# Designing a minibinder for ribosome-binding factor A

The target is ribosome-binding factor A from the endosymbiont GvMRE of Glomus versiforme: MMLIKSSSYKKKMKENLYKRQISYVLYKIKQENDLPYFSLSYCVLSTHGESLKIYLAFFQKELQKLDKERYLELMNKKYSFLIKKELVKKKVFRRIPSLRFFIDKEYEMISKLQKTNYS

The starting binder has 79 residues: NNAIDELMEFVKRDNEFDDPEWREFKRFIIDTLEALKKMVENGEVSESQVEYIIRILKRMIRNQREQARAEAEEAEEEQ

The predicted pose of the binder on its target:
């Protein structure tokens, strides 16, 4: 069966490339700044490629009390610019979309299961 | 129930990475599976809910492994 590349397939490939490159950049930023550890769950690129939604997940116990809404404000206001700056340096992308950070709701649901069921 | 135990054993035996973040992630997954097992025993979840949660956990494991590999690659390049 021949693989057929569609615009949806190309968008998915680009989302995976952003996820990978942003993971590289976040590793560097975490080393140079006092940022709590989080997992990058997935990215969603807008239809015309002008914006990228980045979904974060927290699993470490000491971070479960973190005010995630305030943390997202920090990411959106400060670290989105730092990440864009680093992505430009890598020269992998011709245009860098606007970046917005969100919490992965499925991760939040899973985390709540742990909190209600202490062993 | 068998799917929960199978995934728990798979995760416990997965030693591809040994950094603190990976170990904390493994603990998170194992704790979730133990909680899910108790919910099944208590009749608090349906079979379809278990299947859904297992699919989410498998995606999380795959994503975390990919992130760990990317971070290891970046660390090697900086040396």
């Amino acid at each position: 069966m021949m693989l057929i590349k569609s615009s949806s397939y190309k968008k998915k490939m680009k989302e995976n490339l952003y996820k990978r490159q942003i993971s590289y950049v976040l590793y560097k930023i975490k080393q140079e700044n006092d940022l709590p550890y989080f997992s990058l769950s997935y990215c969603v690129l807008s239809t015309h490629g002008e914006s990228l939604k980045i979904y974060l997940a927290f699993f470490q116990k000491e971070l479960q009390k973190l005010d995630k809404e305030r943390y997202l404000e920090l990411m959106n206001k400060k670290y989105s610019f730092l990440i864009k700056k680093e992505l430009v340096k890598k020269k992998v992308f011709r245009r860098i979309p606007s970046l917005r950070f969100f919490i992965d709701k499925e991760y939040e649901m899973i985390s709540k299961l742990q909190k209600t069921n202490y062993s | 129930n068998n799917a929960i135990d199978e995934l728990m054993e798979f995760v416990k035996r997965d030693n591809e990475f040994d950094d603190p973040e990976w170990r904390e992630f493994k603990r998170f997954i194992i704790d979730t599976l133990e909680a899910l097992k108790k919910m099944v025993e208590n009749g608090e979840v349906s079979e379809s809910q278990v299947e859904y949660i297992i699919r989410i956990l498998k995606r999380m494991i795959r994503n975390q492994r990919e992130q760990a590999r990317a971070e290891a690659e970046e660390a090697e390049e900086e040396q």

Binder helix 2 lies against target F59 and the helix carrying I110 and Q114. Binder helix 3 runs from that helix, past the strand around target S39, to target R20 and Y24. Nothing here is measured: all structures and binding effects are computed. Each variant is made from the best design so far, the template, and every replacement is in the binder.

## Helix 2 and the neighbourhood of target F59

Where does F28A land relative to the starting template?

Prediction: below it. In helix 2, F28 packs against target F59, I110, S111 and Q114, and its backbone hydrogen-bonds to Q114. Alanine keeps only F59, probably because a methyl group cannot span this space.

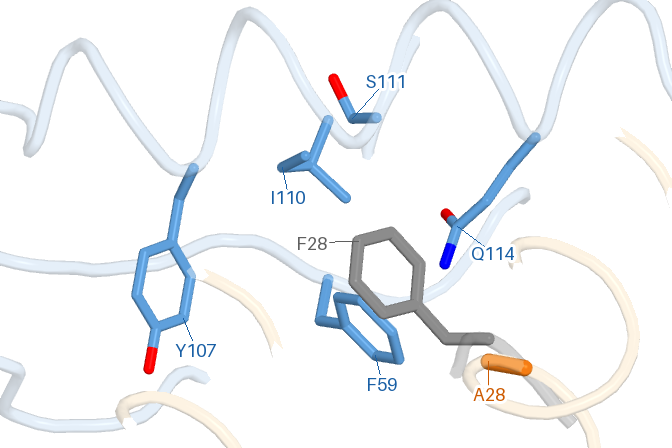
F28A beside target F59, Y107, I110, S111 and Q114, with the old side chain gray, the new one orange and target residues blue. Dashes in these pictures mark polar contacts in a single prediction; the description keeps to bonds found in a majority of the models.

True or false: E21R strengthens binding.

Prediction: false; binding is essentially unchanged. Both side chains rest on target Y37, suggesting that charge matters little to this helix 2 contact.

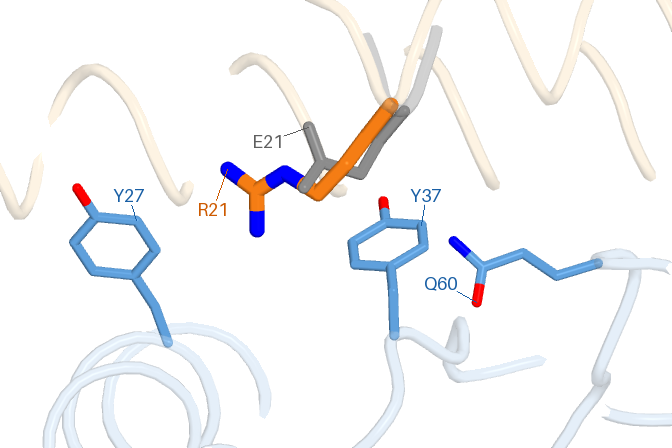
E21R with target Y27, Y37 and Q60.

Is F25S/R59Q favourable or unfavourable?

Prediction: strongly unfavourable. In the template, F25 in helix 2 packs on target F59, while R59 in helix 3 hydrogen-bonds to target S41 and forms salt bridges with D104 and E106. The variant has no reliable docking position, and either replacement could be responsible.

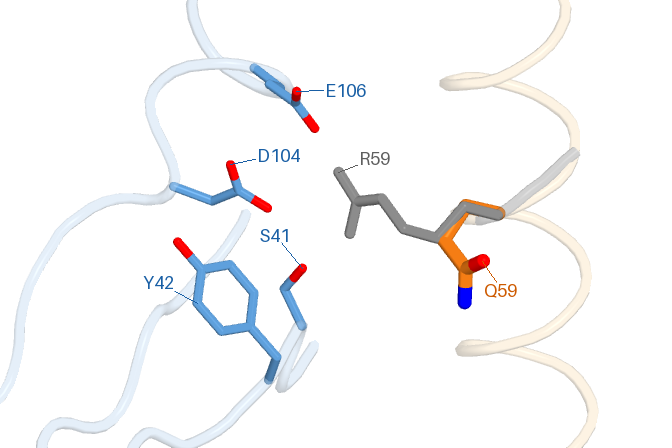
R59Q, laid onto the template's pose, with target S41, Y42, D104 and E106.

## The faces of helices 2 and 3

Does M60K raise, lower or preserve binding?

Prediction: it raises it. Methionine in helix 3 packs against target Y107 and I110. Lysine retains Y107 and adds salt bridges to target D104 and E106. Pairing with both acids plausibly outweighs the lost I110 contact and two hydrogen bonds lost elsewhere. M60K enters the template.

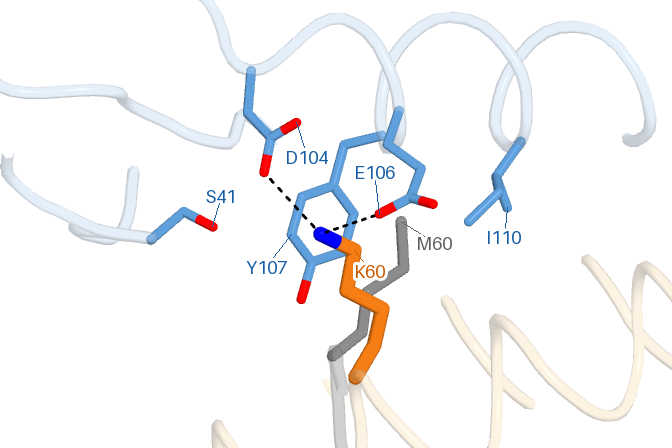
M60K with target S41, D104, E106, Y107 and I110.

How does F28E fare against the template?

Prediction: far worse. The F28 ring, now also touching target Y107, gives way to glutamate, and no dependable pose emerges. Presumably glutamate cannot make up for the ring's packing, though there are no new contacts to show why.

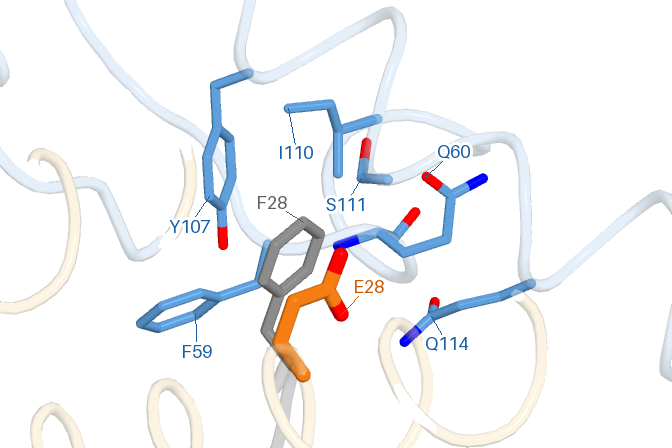
F28E with target F59, Q60, Y107, I110, S111 and Q114.

Where does E71W land relative to the template?

Prediction: on par. Glutamate in helix 3 touches target S23. Tryptophan hydrogen-bonds to that serine and spreads over target Y24 and Y27, yet these extra contacts bring no clear gain. The template keeps E71.

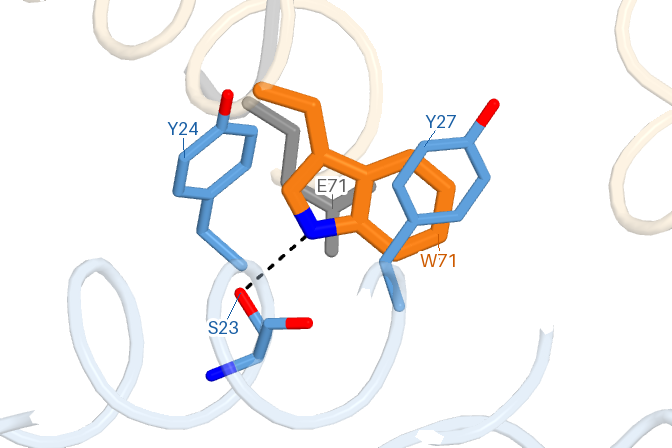
E71W with target S23, Y24 and Y27.

True or false: F28M strengthens binding.

Prediction: false; binding gets much weaker. Methionine retains target F59, Y107 and the backbone bond to Q114, but loses packing on I110, S111 and Q114. The binder shifts, and its D31 loses a salt bridge to target K61. Hydrophobicity alone seems insufficient here.

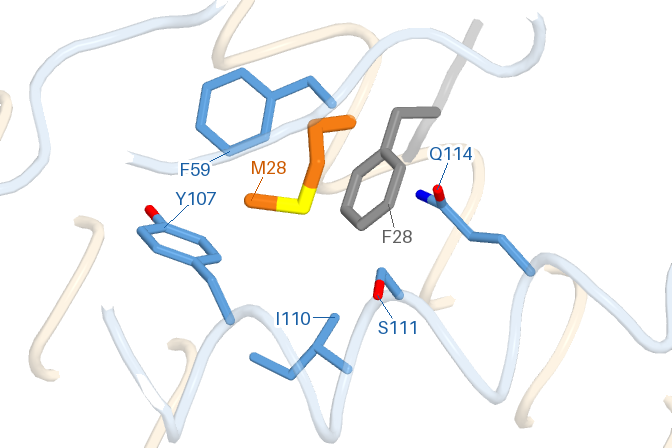
F28M with target F59, Y107, I110, S111 and Q114.

Is E21V/E71L favourable or unfavourable?

Prediction: favourable. Valine trades E21's current salt bridge to target K30 and hydrogen bond to S39 for packing on Y37 and F59. Leucine keeps target S23 and adds Y24. Both put nonpolar groups against aromatic rings, which may explain the gain, but their shares cannot be separated. Both enter the template.

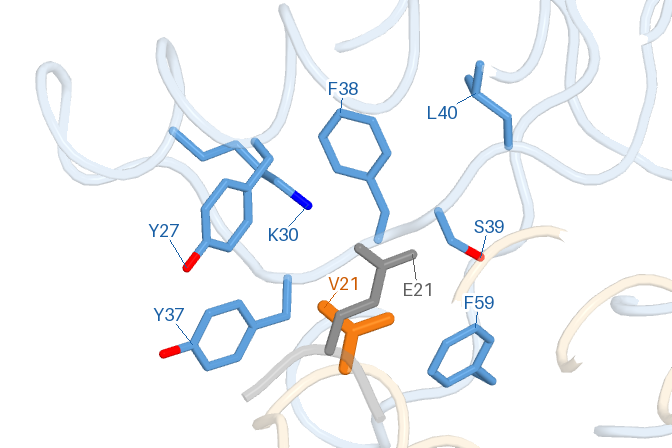
E21V with target Y27, K30, Y37, F38, S39, L40 and F59.

Does E24P/N63I raise, lower or preserve binding?

Prediction: it lowers it. Proline preserves E24's packing on target F59 and Q60, although binder V21 loses F59. In helix 3, N63 only grazes target K19, and isoleucine only grazes K19 and S41. Proline lacks a backbone NH and may disturb helix 2, but neither replacement is tested alone.

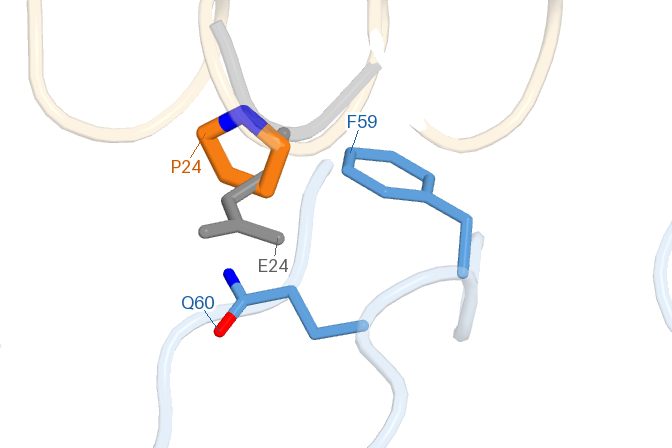
E24P with target F59 and Q60.

How does A70E fare against the template?

Prediction: about equally. Alanine and glutamate both lie against target R20 from helix 3. No salt bridge forms, so placing opposite charges nearby apparently does not suffice.

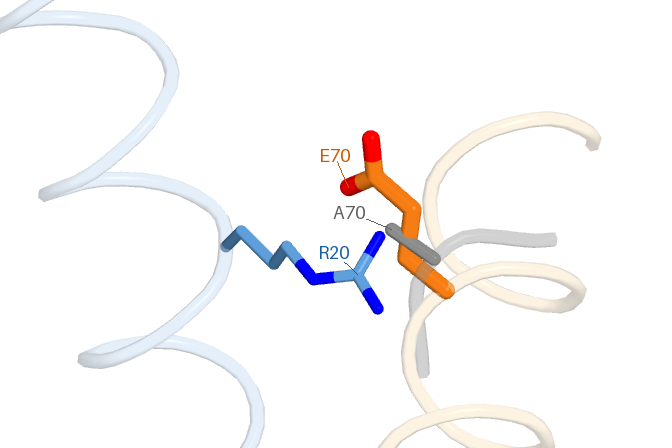
A70E with target R20.

## The packing around target F59, Y107 and I110

Where does F25A/L57I land relative to the template?

Prediction: far below it. F25 contacts target F59 and Y107, whereas alanine reaches only F59. In helix 3, isoleucine just brushes the target I110 that L57 packs against. Thinner hydrophobic packing is a likely cause. Both variants lacking F25 fare badly, which casts suspicion on its loss without isolating it.

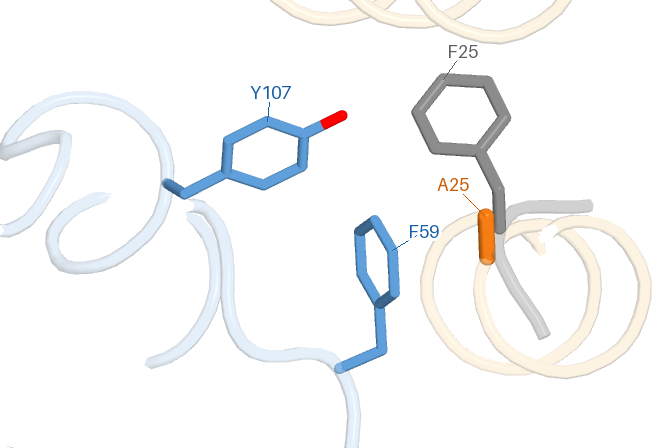
F25A with target F59 and Y107.

True or false: D31K/R59I strengthens binding.

Prediction: false; binding is essentially unchanged. Lysine in helix 2 rests on target Q114 as aspartate does. Isoleucine gives up R59's salt bridge to target E106 and finds no lasting partner. That bridge may be dispensable while binder K60 engages the same acid.

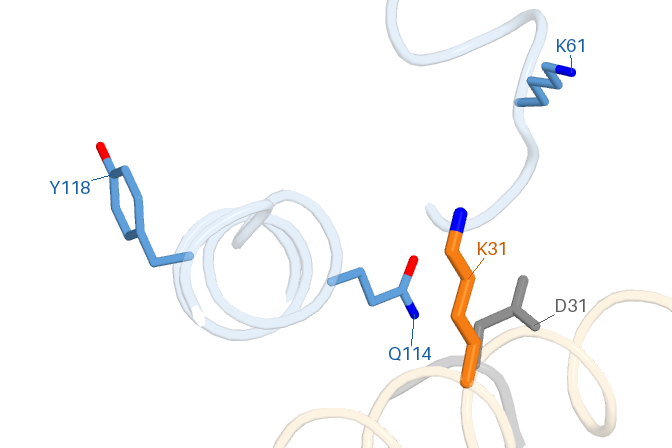
D31K with target K61, Q114 and Y118.

Is E24I/Q67R favourable or unfavourable?

Prediction: neither; it looks neutral. Position 24 keeps target F59 and exchanges Q60 for Y37. In helix 3, position 67 moves from target S23 to S39. Nearby binder residues gain polar contacts with target K19 and L40, without a net benefit.

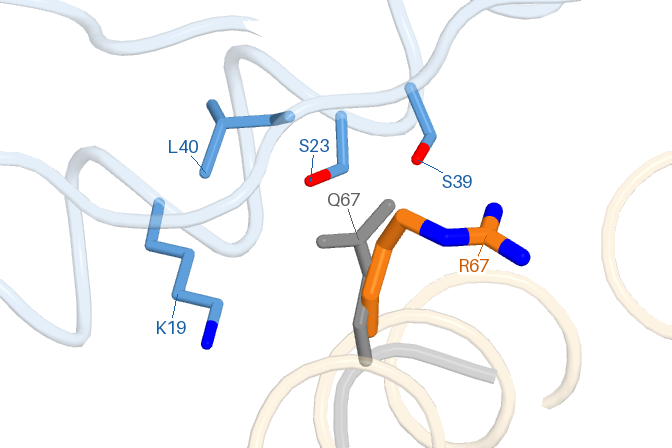
Q67R with target K19, S23, S39 and L40.

Does E24N/L57F raise, lower or preserve binding?

Prediction: it lowers it. Position 24 leaves target F59 and Q60 for Y27, while position 57 adds target Y107 to I110. The pose shifts, and binder F28 loses its hold on target Q114. The larger ring may push the binder aside, though E24N could also contribute.

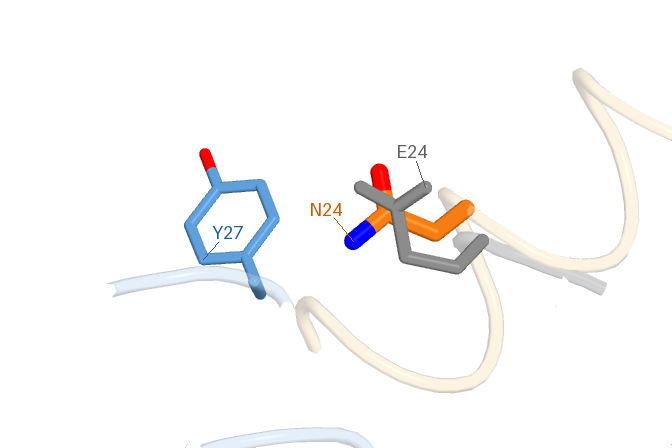
E24N with target Y27, the old binder laid onto the new pose.

How does F28D fare against the template?

Prediction: better. Aspartate gives up the ring's packing on target I110 and S111 but keeps F59 and the backbone bond to Q114. It adds hydrogen bonds to target Y107, Q114 and the backbone of Q60, and binder I29 now packs on Y107. The short carboxylate seems to fit these partners precisely. Glutamate, one carbon longer, fares far worse on an earlier template, so charge alone is an unlikely explanation. F28D is kept.

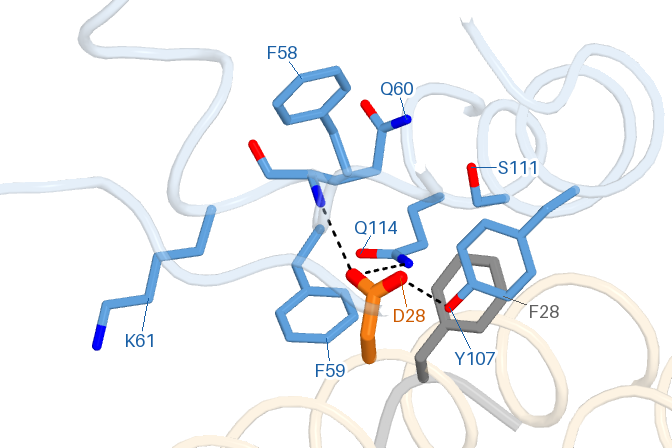
F28D with target F58, F59, Q60, K61, Y107, S111 and Q114.

## Helix 3 along target K19 to Y27

Where does Q67N/A75I land relative to the template?

Prediction: above it. Q67 currently hydrogen-bonds to target S23 and the L40 backbone, and asparagine keeps the L40 bond while swapping S23 for K19. Alanine at 75 scarcely reaches target Y24, whereas isoleucine packs on Y24 and Y27. Binder E77 gains a salt bridge to target R20, while binder E78 loses bonds to target Y24 and K28. Either replacement could supply the gain, and both are kept.

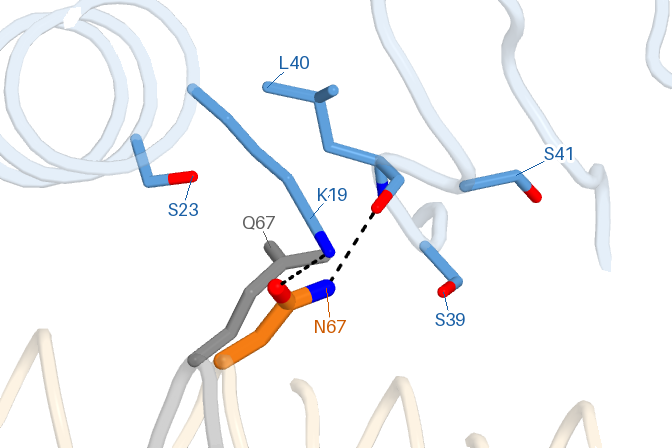
Q67N with target K19, S23, S39, L40 and S41.

## The whole interface

The best design carries E21V/F28D/M60K/Q67N/E71L/A75I and is predicted to bind far better than the start, with a confidently modelled interface: NNAIDELMEFVKRDNEFDDPVWREFKRDIIDTLEALKKMVENGEVSESQVEYIIRILKRKIRNQRENARALAEEIEEEQ

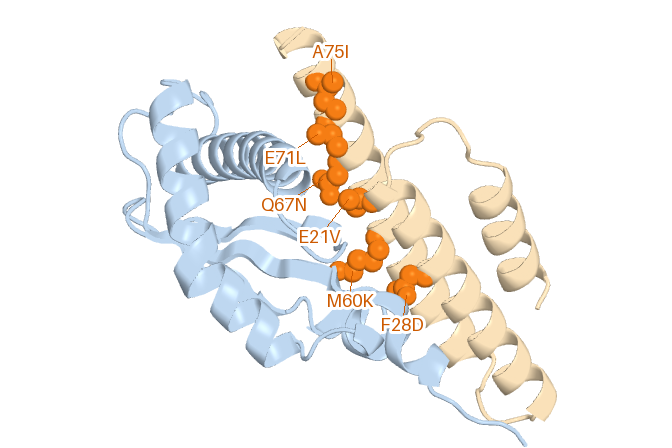
The final complex, with the target pale blue, the binder pale orange and side chains that differ from the start as orange spheres.

What does this target want? The predictions favour a hydrophobic centre, with binder F25 against target F59 and Y107, and binder I53, I56 and L57 against target I110. Beside it, the two individually supported choices are polar: aspartate at 28 to hydrogen-bond with target Q60, Y107 and Q114, and lysine at 60 to pair with target D104 and E106.

Farther out, the predictions favour aliphatic residues at 21, 71 and 75, the latter two covering target Y24 and Y27, and asparagine at 67, although these gains all come in pairs. Binder E73, E74 and E77 complement target R20, while positions 31, 59 and 70 appear tolerant of the changes tried.

The predictions argue against alanine, methionine or glutamate at 28. With less certainty, they also discourage shrinking F25, replacing L57 or putting proline at 24.